Mutating an antibody against Roundabout 1

The target is Roundabout 1 from Desmophyllum pertusum: MAVPPQFTETLDRVIKVTYNSVASISCRVFGFPAPTIVWSRGLVSLPQGRTTITNGTLNISNFSPQDSGTYQCKATNKLGYVRALTTLIYAKPGKNQ

The starting antibody Fv, numbered sequentially along each chain, is: VH: QVQLVQSGAEVKKPGSSVKVSCKASGYTFTRYSMHWVRQAPGQGLEWIGYINPRNNATEYNQKFKDKATITADESTNTAYMELSSLRSEDTAVYYCARADDGFAYWGQGTLVTVSS VL: DIQMTQSPSTLSASVGDRVTITCSASSSVMLLHWYQQKPGKAPKLLIYTVDFLQSGVPARFSGSGSGTEFTLTISSLQPDDFATYYCHQTDDLPLTFGQGTKVEVK

The predicted pose of the binder on its target:
């Protein structure tokens, strides 16, 4: 029995990331057939050479101020799609509230 | 600081072509796509298309695919848009803009006037 | 193509007024931006991704909405705010702008 994609966890709207750390954002989705998960950053390329996507989790190593911005997770199967946004904001160490 | 500087205004006759330049500075040119937007006199904004300078991939609004040709020269950090077979309705201000979350950086605009 | 329709087309207001401009999309969008444009000048980004204030933009500007309906609000109109405002979606190609809303002196 086919099931359209559904988020099983809410994606945080804003994530603060300190300089030179690893940003790790999970897109948790259920569906049958298993949804294909794609991460994108609008019309800007994901950080080349510093991005991995594993089991729906986006990892950005050595996070830099220019990596700040809005990222989209889109999960798709033959029955449809769901999508969510998260905005990564650079935060300097020791100044973050 | 990011800056986009466009070539100067042009007056052209119908049937000719024009090439507008947009020189970028203050950022790594190949990390962001460059977009072109037109605004006819007294009218709103229309998206024409973009180029990704890293690999020269382009996308065009269908309305302009036979009118505009977008190119880029990484060695000079300059994007170009050529308009062909000019007609009076091509009279407009043409802007370049760098994509980010929205278009945060715009050139100053290039007025192209097409008249007999 | 995603069509963006703004309302109203023209709005007369006085300094100090609360101004509200709406933008309707023909299908659901998430990447929605607002620009201000004054005559002879390039558009200026005010709000990106529905409700994030661009650096250097006064706090009296705010954005809201989801799905197909979005709003730009100026909490207390200032003389510098008389201009034309555009919404813009970057969810899907072709990128499309609303037709604009002119805010003018009452």
């Amino acid at each position: 029995m086919a099931v359209p994609p559904q988020f099983t966890e809410t994606l945080d709207r804003v994530i603060k990331v300190t300089y030179n750390s690893v940003a790790s954002i999970s897109c948790r989705v259920f569906g049958f057939p298993a949804p294909t998960i794609v991460w994108s950053r609008g019309l800007v390329s994901l950080p080349q050479g510093r991005t991995t996507i594993t089991n729906g989790t986006l990892n950005i190593s050595n996070f830099s101020p220019q990596d700040s911005g809005t990222y989209q997770c889109k999960a798709t199967n033959k029955l449809g799609y769901v999508r969510a946004l998260t905005t990564l904001i650079y935060a300097k160490p020791g100044k973050n509230q | 600081q990011v800056q986009l500087v466009q070539s100067g205004a042009e007056v052209k006759k119908p049937g000719s072509s024009v090439k507008v330049s947009c020189k970028a500075s203050g950022y790594t040119f190949t990390r962001y796509s460059m977009h072109w937007v037109r605004q006819a006199p007294g009218q709103g904004l229309e998206w024409i298309g973009y180029i990704n300078p890293r690999n020269n991939a382009t996308e065009y609004n269908q309305k302009f695919k036979d009118k505009a040709t977008i190119t880029a020269d990484e060695s000079t950090n300059t994007a170009y848009m050529e308009l062909s077979s000019l007609r009076s309705e091509d009279t407009a201000v043409y802007y370049c803009a760098r994509a980010d979350d929205g278009f945060a950086y715009w050139g100053q605009g290039t007025l192209v006037t097409v008249s007999s | 193509d995603i069509q963006m329709t703004q309302s109203p087309s023209t709005l007369s207001a006085s300094v100090g007024d609360r101004v509200t401009i709406t933008c309707s999309a023909s299908s659901s969008v998430m990447l929605l931006h607002w620009y201000q444009q004054k005559p002879g000048k390039a558009p200026k980004l005010l709000i990106y991704t529905v409700d994030f204030l661009q650096s250097g933009v006064p706090a009296r500007f705010s954005g809201s909405g989801s799905g197909t309906e979005f709003t730009l609000t100026i909490s207390s109109l200032q003389p510098d705010d008389f201009a034309t405002y555009y919404c813009h979606q970057t969810d899907d190609l072709p990128l499309t702008f609303g037709q604009g809303t002119k805010v003018e002196v009452k």

All structures and changes in binding described here are computed predictions, not measurements.

In the starting sequence, VL L31 packs against target L85, VL F52 against target V14 and T87, and VL L95 against target L43. What happens with VL L31T, F52T and L95A together?

Prediction: The combination is predicted to be very harmful, and no reliable complex emerges. Shrinking these hydrophobic side chains probably removes too much nonpolar contact at once. The starting sequence remains the parent.

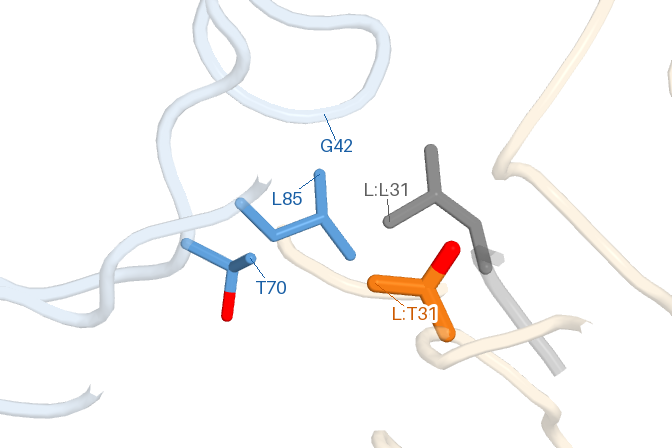
VL L31T is shown near target G42, T70 and L85, with the old side chain gray, the new one orange and target residues blue. Each close-up shows one of several predicted models, with close polar atoms joined by dashes; only those that persist from model to model count as bonds in the text.

VH A99, in CDR-H3, rests against target L43. How does VH A99L fare?

Prediction: This mutation is predicted to be helpful and joins the parent sequence. VH L99 still touches target L43, which gains VH Y50 as a partner and loses VL L95. VH D101 adds a salt bridge to target R41, and VH R31 a backbone hydrogen bond with target S45. The larger side chain may seat the neighboring loops better.

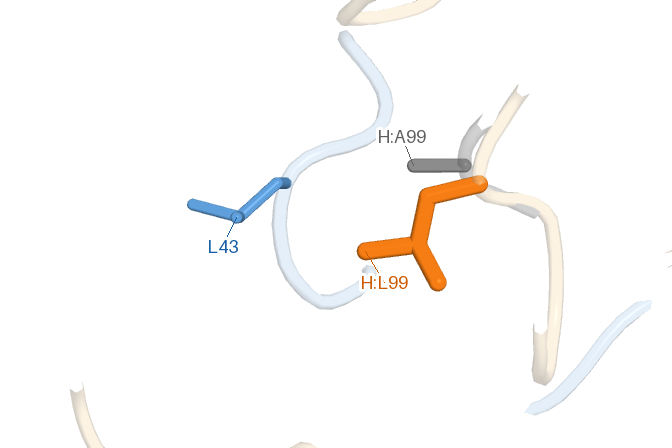
VH A99L is shown beside target L43.

VH D101 pairs with target R41, packs on G69 and T70, and hydrogen bonds to the T70 backbone. VH Y50 contacts target L43, VL Y48 grazes target T70, and VL L93 has no consistent partner. What follows from VH Y50F and D101R with VL Y48E and L93I?

Prediction: They are predicted to be strongly harmful, leaving no dependable binding mode. Placing arginine opposite target R41 turns attraction into repulsion, a plausible cause, though the other mutations may contribute.

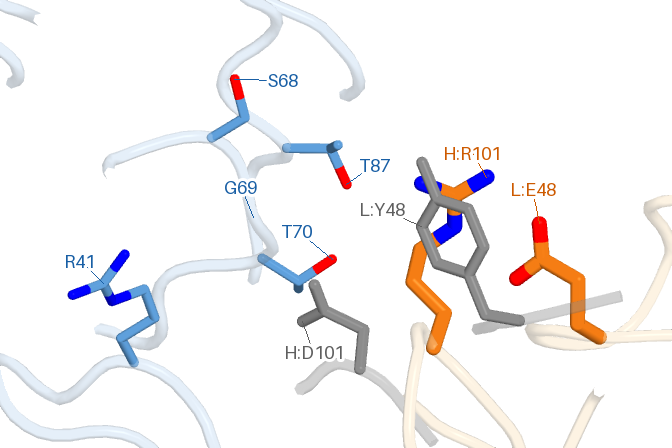
VH D101R and VL Y48E are shown with target R41, G69, T70 and T87.

VH R31 contacts target S45 and Q66 and forms a salt bridge with D67, despite lying near the positive R41 and R50. VL D91 pairs with target R83, while VH Y50 and D101 retain their contacts. What about VH R31I, Y50W and D101G with VL D91Q?

Prediction: This design is predicted to be very harmful, with no credible docking. It removes charges that pair with target D67, R41 and R83, which probably outweighs any relief from repulsion.

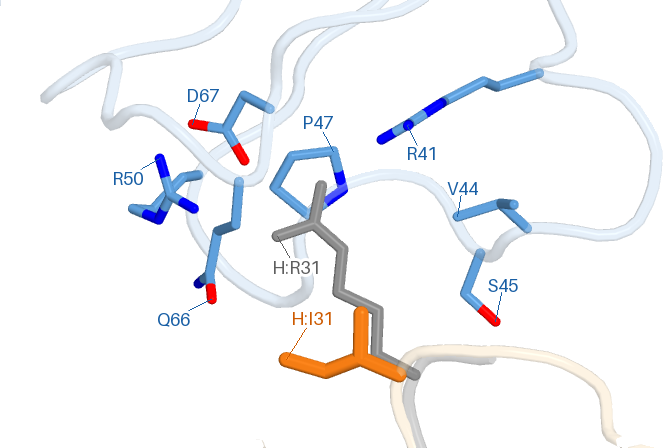
VH R31I, overlaid on the parent's pose, is shown near target R41, S45, Q66 and D67.

VL M30 lies against target R83 and L85, VL D51 forms a salt bridge with target R13, and VL Q54 makes no regular contact. What do VL M30D, D51S and Q54E do?

Prediction: The set is predicted to be severely harmful, and the antibody cannot be placed with confidence. A short, charged aspartate may be a poor substitute for methionine against target L85, but its effect is not isolated.

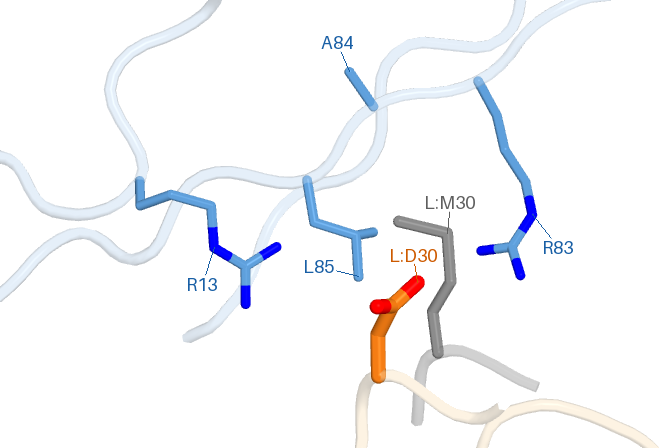
VL M30D is shown with target R13, R83, A84 and L85.

VH S33 skims target L43, which VH Y50 also contacts. VH R31 reaches target S45, Q66 and D67, and VL D51 pairs with target R13. How does the parent sequence respond to VH R31K, S33T and Y50F with VL D51W?

Prediction: The change is predicted to be very harmful, giving no trustworthy complex. The VH mutations are conservative, yet lysine cannot reproduce all of arginine's hydrogen bonding. Bulky tryptophan in place of the VL aspartate is another possible cause.

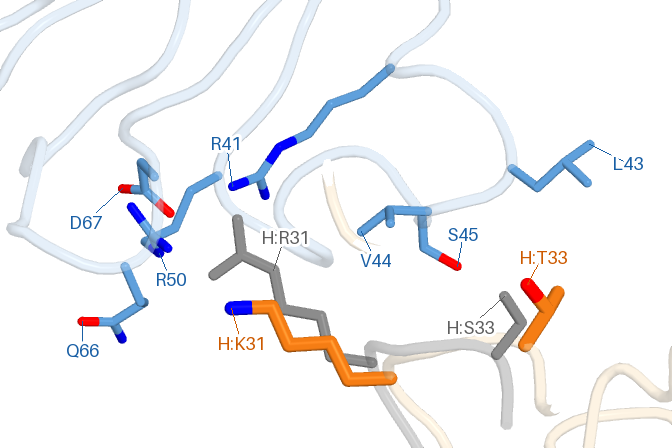
VH R31K and S33T are shown near target R41, L43, S45 and D67.

VL F52, in CDR-L2, covers target R13, V14 and T87. What is the effect of VL F52I alone?

Prediction: It is predicted to be harmful. Isoleucine keeps target V14 and T87 but no longer packs on R13. VL T49 trades packing on target T70 for a hydrogen bond with R13, and VH D101 gains one with T70 while losing its salt bridge to R41. In this background, the smaller side chain seems to shift the interface unfavorably.

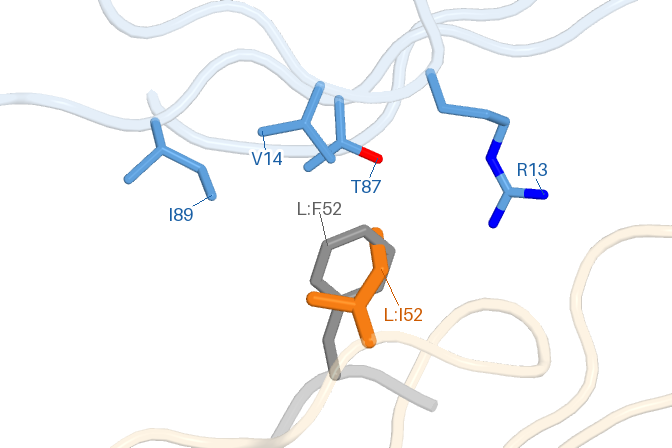
VL F52I is shown against target R13, V14, T87 and I89.

VL T90, in CDR-L3, has no lasting contact with the target. Does VL T90N matter?

Prediction: It is predicted to be harmless, with no clear gain, so the parent sequence stays. Asparagine also makes no steady contact, which probably explains the tolerance, although VL T49 stops packing on target T70.

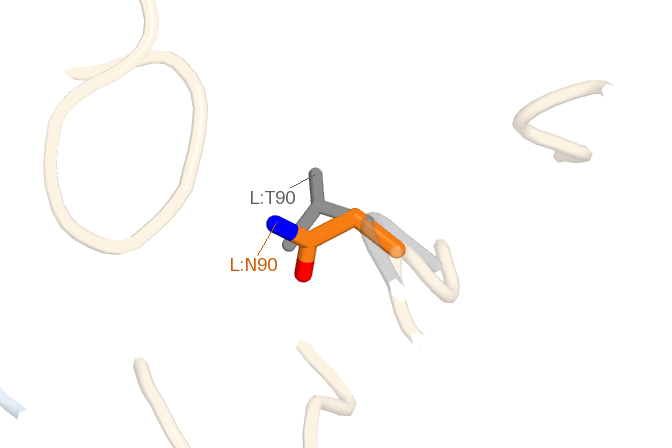
VL T90N is shown with no target residue close enough to draw.

VH L99 packs against target L43. What does VH L99P do?

Prediction: This mutation is predicted to be harmless, roughly matching the parent sequence, and is not kept. Proline touches target L43 and V44, VH H35 replaces VH Y50 against L43, and VH D100 gains a salt bridge to target R41. Another nonpolar side chain larger than alanine appears to serve equally well.

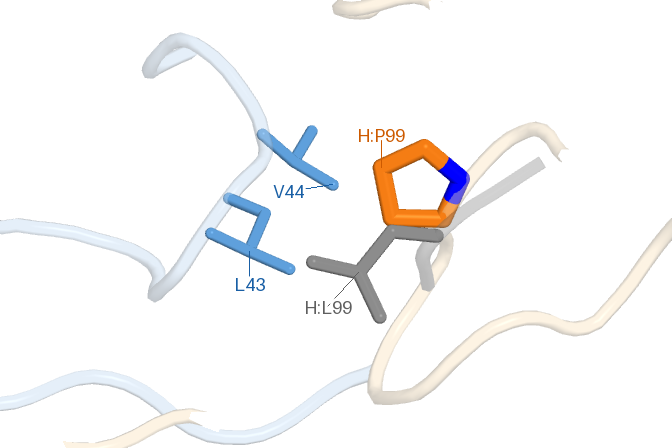
VH L99P is shown beside target L43 and V44.

VH N52 has no steady partner, VL M30 packs on target R83 and L85, and VL D51 pairs with target R13. What comes of VH N52L with VL M30E and D51S?

Prediction: Together they are predicted to be helpful, and all enter the parent sequence. VH L52 brushes target L43, VL E30 keeps L85, and VL S51 gives up the salt bridge. Nearby, VH S33 settles on target L43 as VH L99 eases away, and VL F52 exchanges target R13 for I89. Glutamate's extra length may preserve packing that aspartate could not. No mutation earns sole credit, but the salt bridge to target R13 appears dispensable.

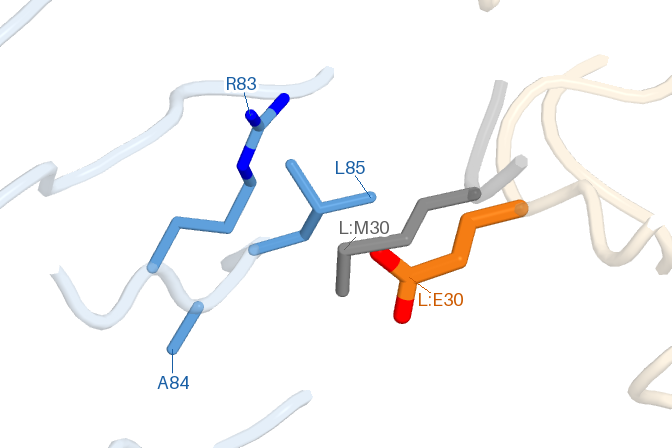
VL M30E is shown with target R83, A84 and L85.

VH R31 now contacts target V44, S45 and D67. VH S33 packs on target L43, which VH H35 and L52 touch lightly. What happens with VH R31S, S33R, H35V and L52A?

Prediction: These are predicted to be very harmful, and no convincing complex forms. A long, charged residue at VH 33 probably suits target L43 poorly, while the other mutations trim surrounding contacts.

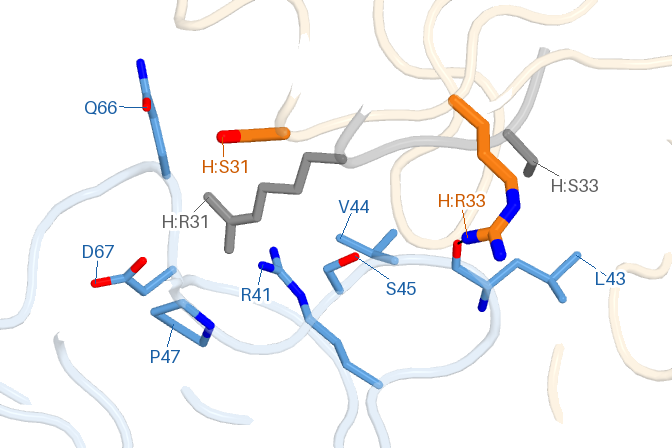
VH R31S and S33R are shown near target L43, V44, S45 and D67.

VH S33 meets target L43, VH L99 grazes L43 and V44, and VL F52 spans target V14, T87 and I89. How do VH S33I and L99W with VL F52H fare?

Prediction: The design is predicted to be strongly harmful, with no reliable placement. The larger VH residues may crowd target L43, and histidine offers a more polar surface to a largely hydrophobic patch.

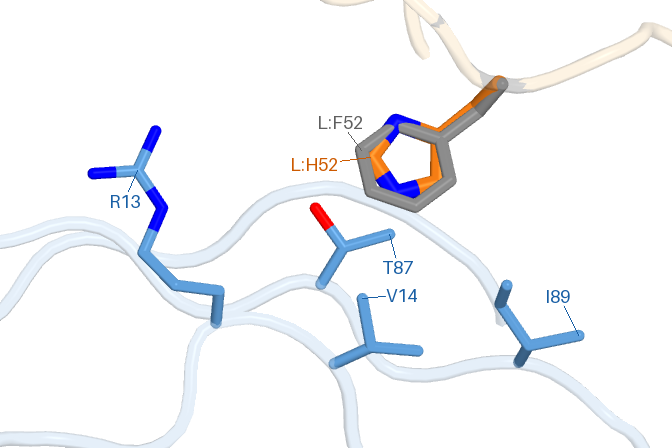
VL F52H, overlaid on the parent's pose, is shown with target V14, T87 and I89.

VH S33 and Y50 both pack on target L43, with VH L99 in light contact. What is the result of VH S33P, Y50F and L99M?

Prediction: The result is predicted to be very harmful, and the binding mode becomes uncertain. Proline may distort CDR-H1, or the tyrosine hydroxyl may matter, but the contacts do not settle the cause.

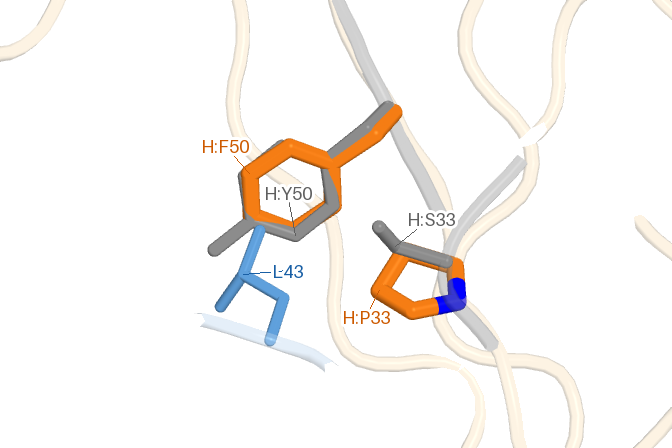
VH Y50F and S33P, overlaid on the parent's pose, are shown around target L43.

With VH S33 and Y50 on target L43, and VL F52 on target V14, T87 and I89, what do VH S33T and Y50L with VL F52G do?

Prediction: They are predicted to be severely harmful, yielding no credible complex. Glycine removes the VL side chain entirely while the packing around target L43 also changes, so both patches probably suffer.

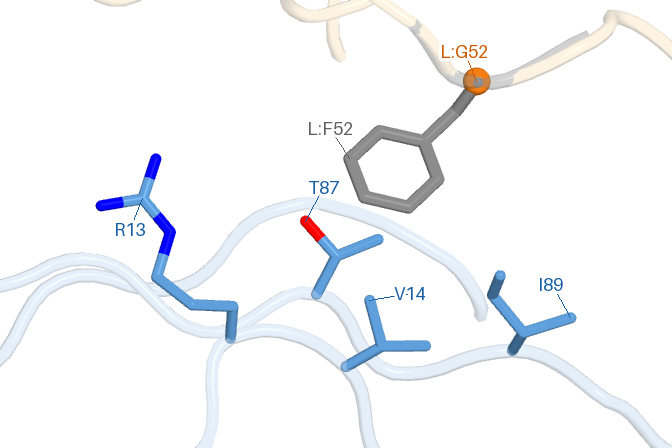
VL F52G, overlaid on the parent's pose, is shown near target V14, T87 and I89.

VH P53, VH N56 and VL L95 make no consistent target contact, while VL F52 covers target V14, T87 and I89. What about VH P53I and N56G with VL F52I and L95W?

Prediction: This combination is predicted to be helpful and becomes the parent sequence. VL I52 keeps target T87 and I89 but loses V14, and the other new residues have no steady partners, so contacts do not explain the gain. Since VL F52I alone was unfavorable in an earlier parent, its effect may depend on context or be offset by its companions.

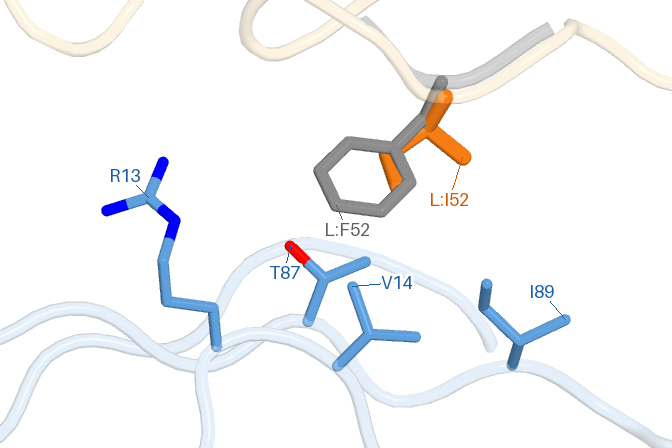
VL F52I is shown beside target R13, V14, T87 and I89.

VH R31 contacts target V44, S45 and D67, VH S33 meets target L43, and VL I52 packs on target T87 and I89. What follows from VH R31D and S33K with VL I52L?

Prediction: The mutations are predicted to be very harmful, leaving no dependable complex. Aspartate could repel target D67, and lysine brings charge and bulk against L43. The share due to VL I52L is unknown.

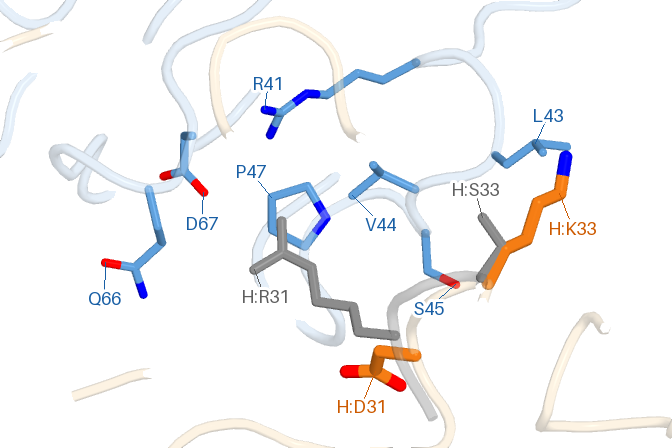
VH R31D and S33K, overlaid on the parent's pose, are shown near target R41, L43, S45 and D67.

VL L31 packs on target L85, whereas VH A57 and VL L93 lack regular contacts. How do VH A57K with VL L31Y and L93T perform?

Prediction: They are predicted to be helpful, and all join the parent sequence. VL Y31 keeps target L85 and adds a hydrogen bond to Q72, while the other new residues find no steady partner. A ring with a polar tip suits this mixed surface and may explain the gain, though it is not tested alone.

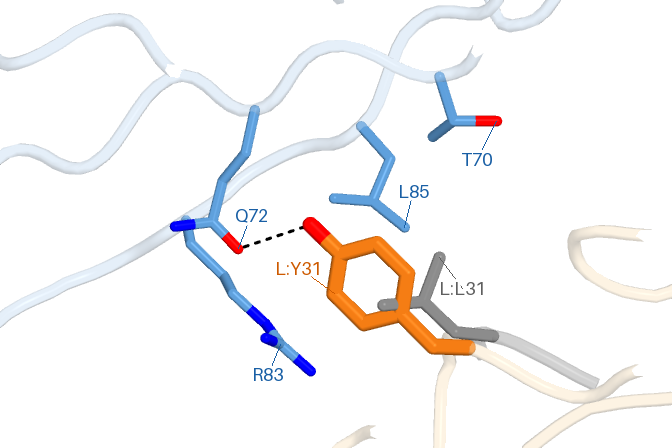
VL L31Y is shown with target T70, Q72, R83 and L85.

VH R31 packs on and hydrogen bonds with target S45, VL Y31 contacts target Q72 and L85, and VL S51 hydrogen bonds to target R13. What happens with VH R31S and VL Y31W and S51T?

Prediction: This design is predicted to be very harmful and is not kept. VH S31 retains only the backbone-to-backbone bond with target S45. VL W31 packs on target Q72, R83 and L85 but loses its hydrogen bond, VL T51 lets go of target R13, and VL Y48 leaves target G69. Broader packing apparently cannot replace the lost polar contacts.

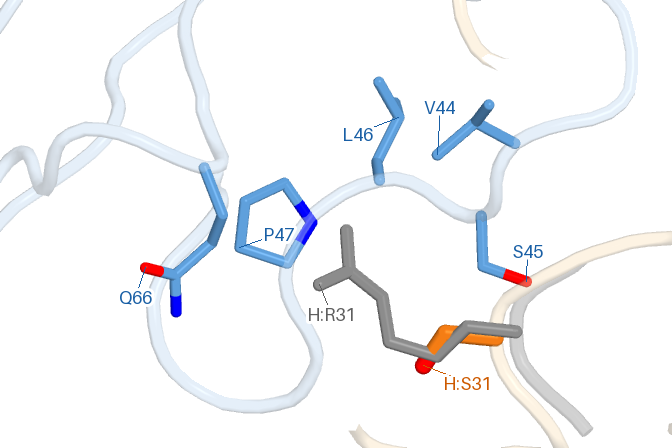
VH R31S is shown near target V44, S45, P47 and Q66.

The best design carries VH N52L, P53I, N56G, A57K and A99L with VL M30E, L31Y, D51S, F52I, L93T and L95W. It has a confidently modelled interface and is predicted to bind far better than the starting antibody.

Its sequence is: VH: QVQLVQSGAEVKKPGSSVKVSCKASGYTFTRYSMHWVRQAPGQGLEWIGYILIRNGKTEYNQKFKDKATITADESTNTAYMELSSLRSEDTAVYYCARLDDGFAYWGQGTLVTVSS VL: DIQMTQSPSTLSASVGDRVTITCSASSSVEYLHWYQQKPGKAPKLLIYTVSILQSGVPARFSGSGSGTEFTLTISSLQPDDFATYYCHQTDDTPWTFGQGTKVEVK

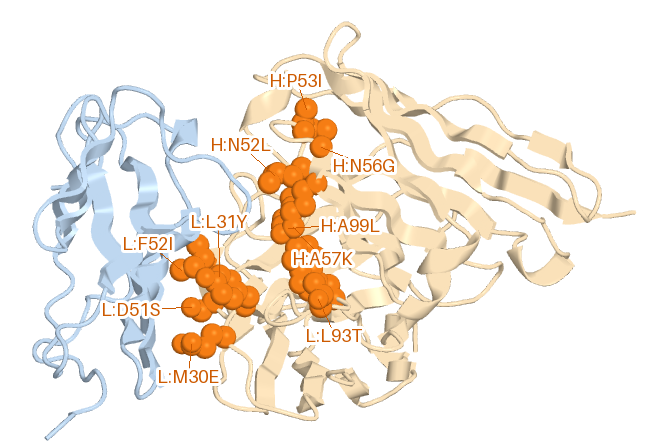
The whole complex is shown with the target pale blue, the antibody pale orange and the mutated side chains as orange spheres.

The predictions favor nonpolar packing around the target loop bearing L43 and V44. In the best design, VH S33, Y50 and L99 and VL W95 surround L43, while VH Y32 covers V44 and VH R31 holds S45. Leucine or proline suits VH 99. Along the target strands, they favor tyrosine at VL 31 for Q72 and L85, and a sizeable hydrophobic residue at VL 52 for T87 and I89, with the choice depending on context.

They also favor acids facing target arginines: VH D101 for R41, and VL E30 and D91 for R83. Small polar residues supply hydrogen bonds, VL T49 to target T70 and VL S51 to target R13.

The predictions argue against removing the charge at VH 101, placing small or polar residues at VL 52, and replacing VH R31, S33 or Y50. These warnings all come from combined mutations, so they mark risky changes without proving that each residue is essential.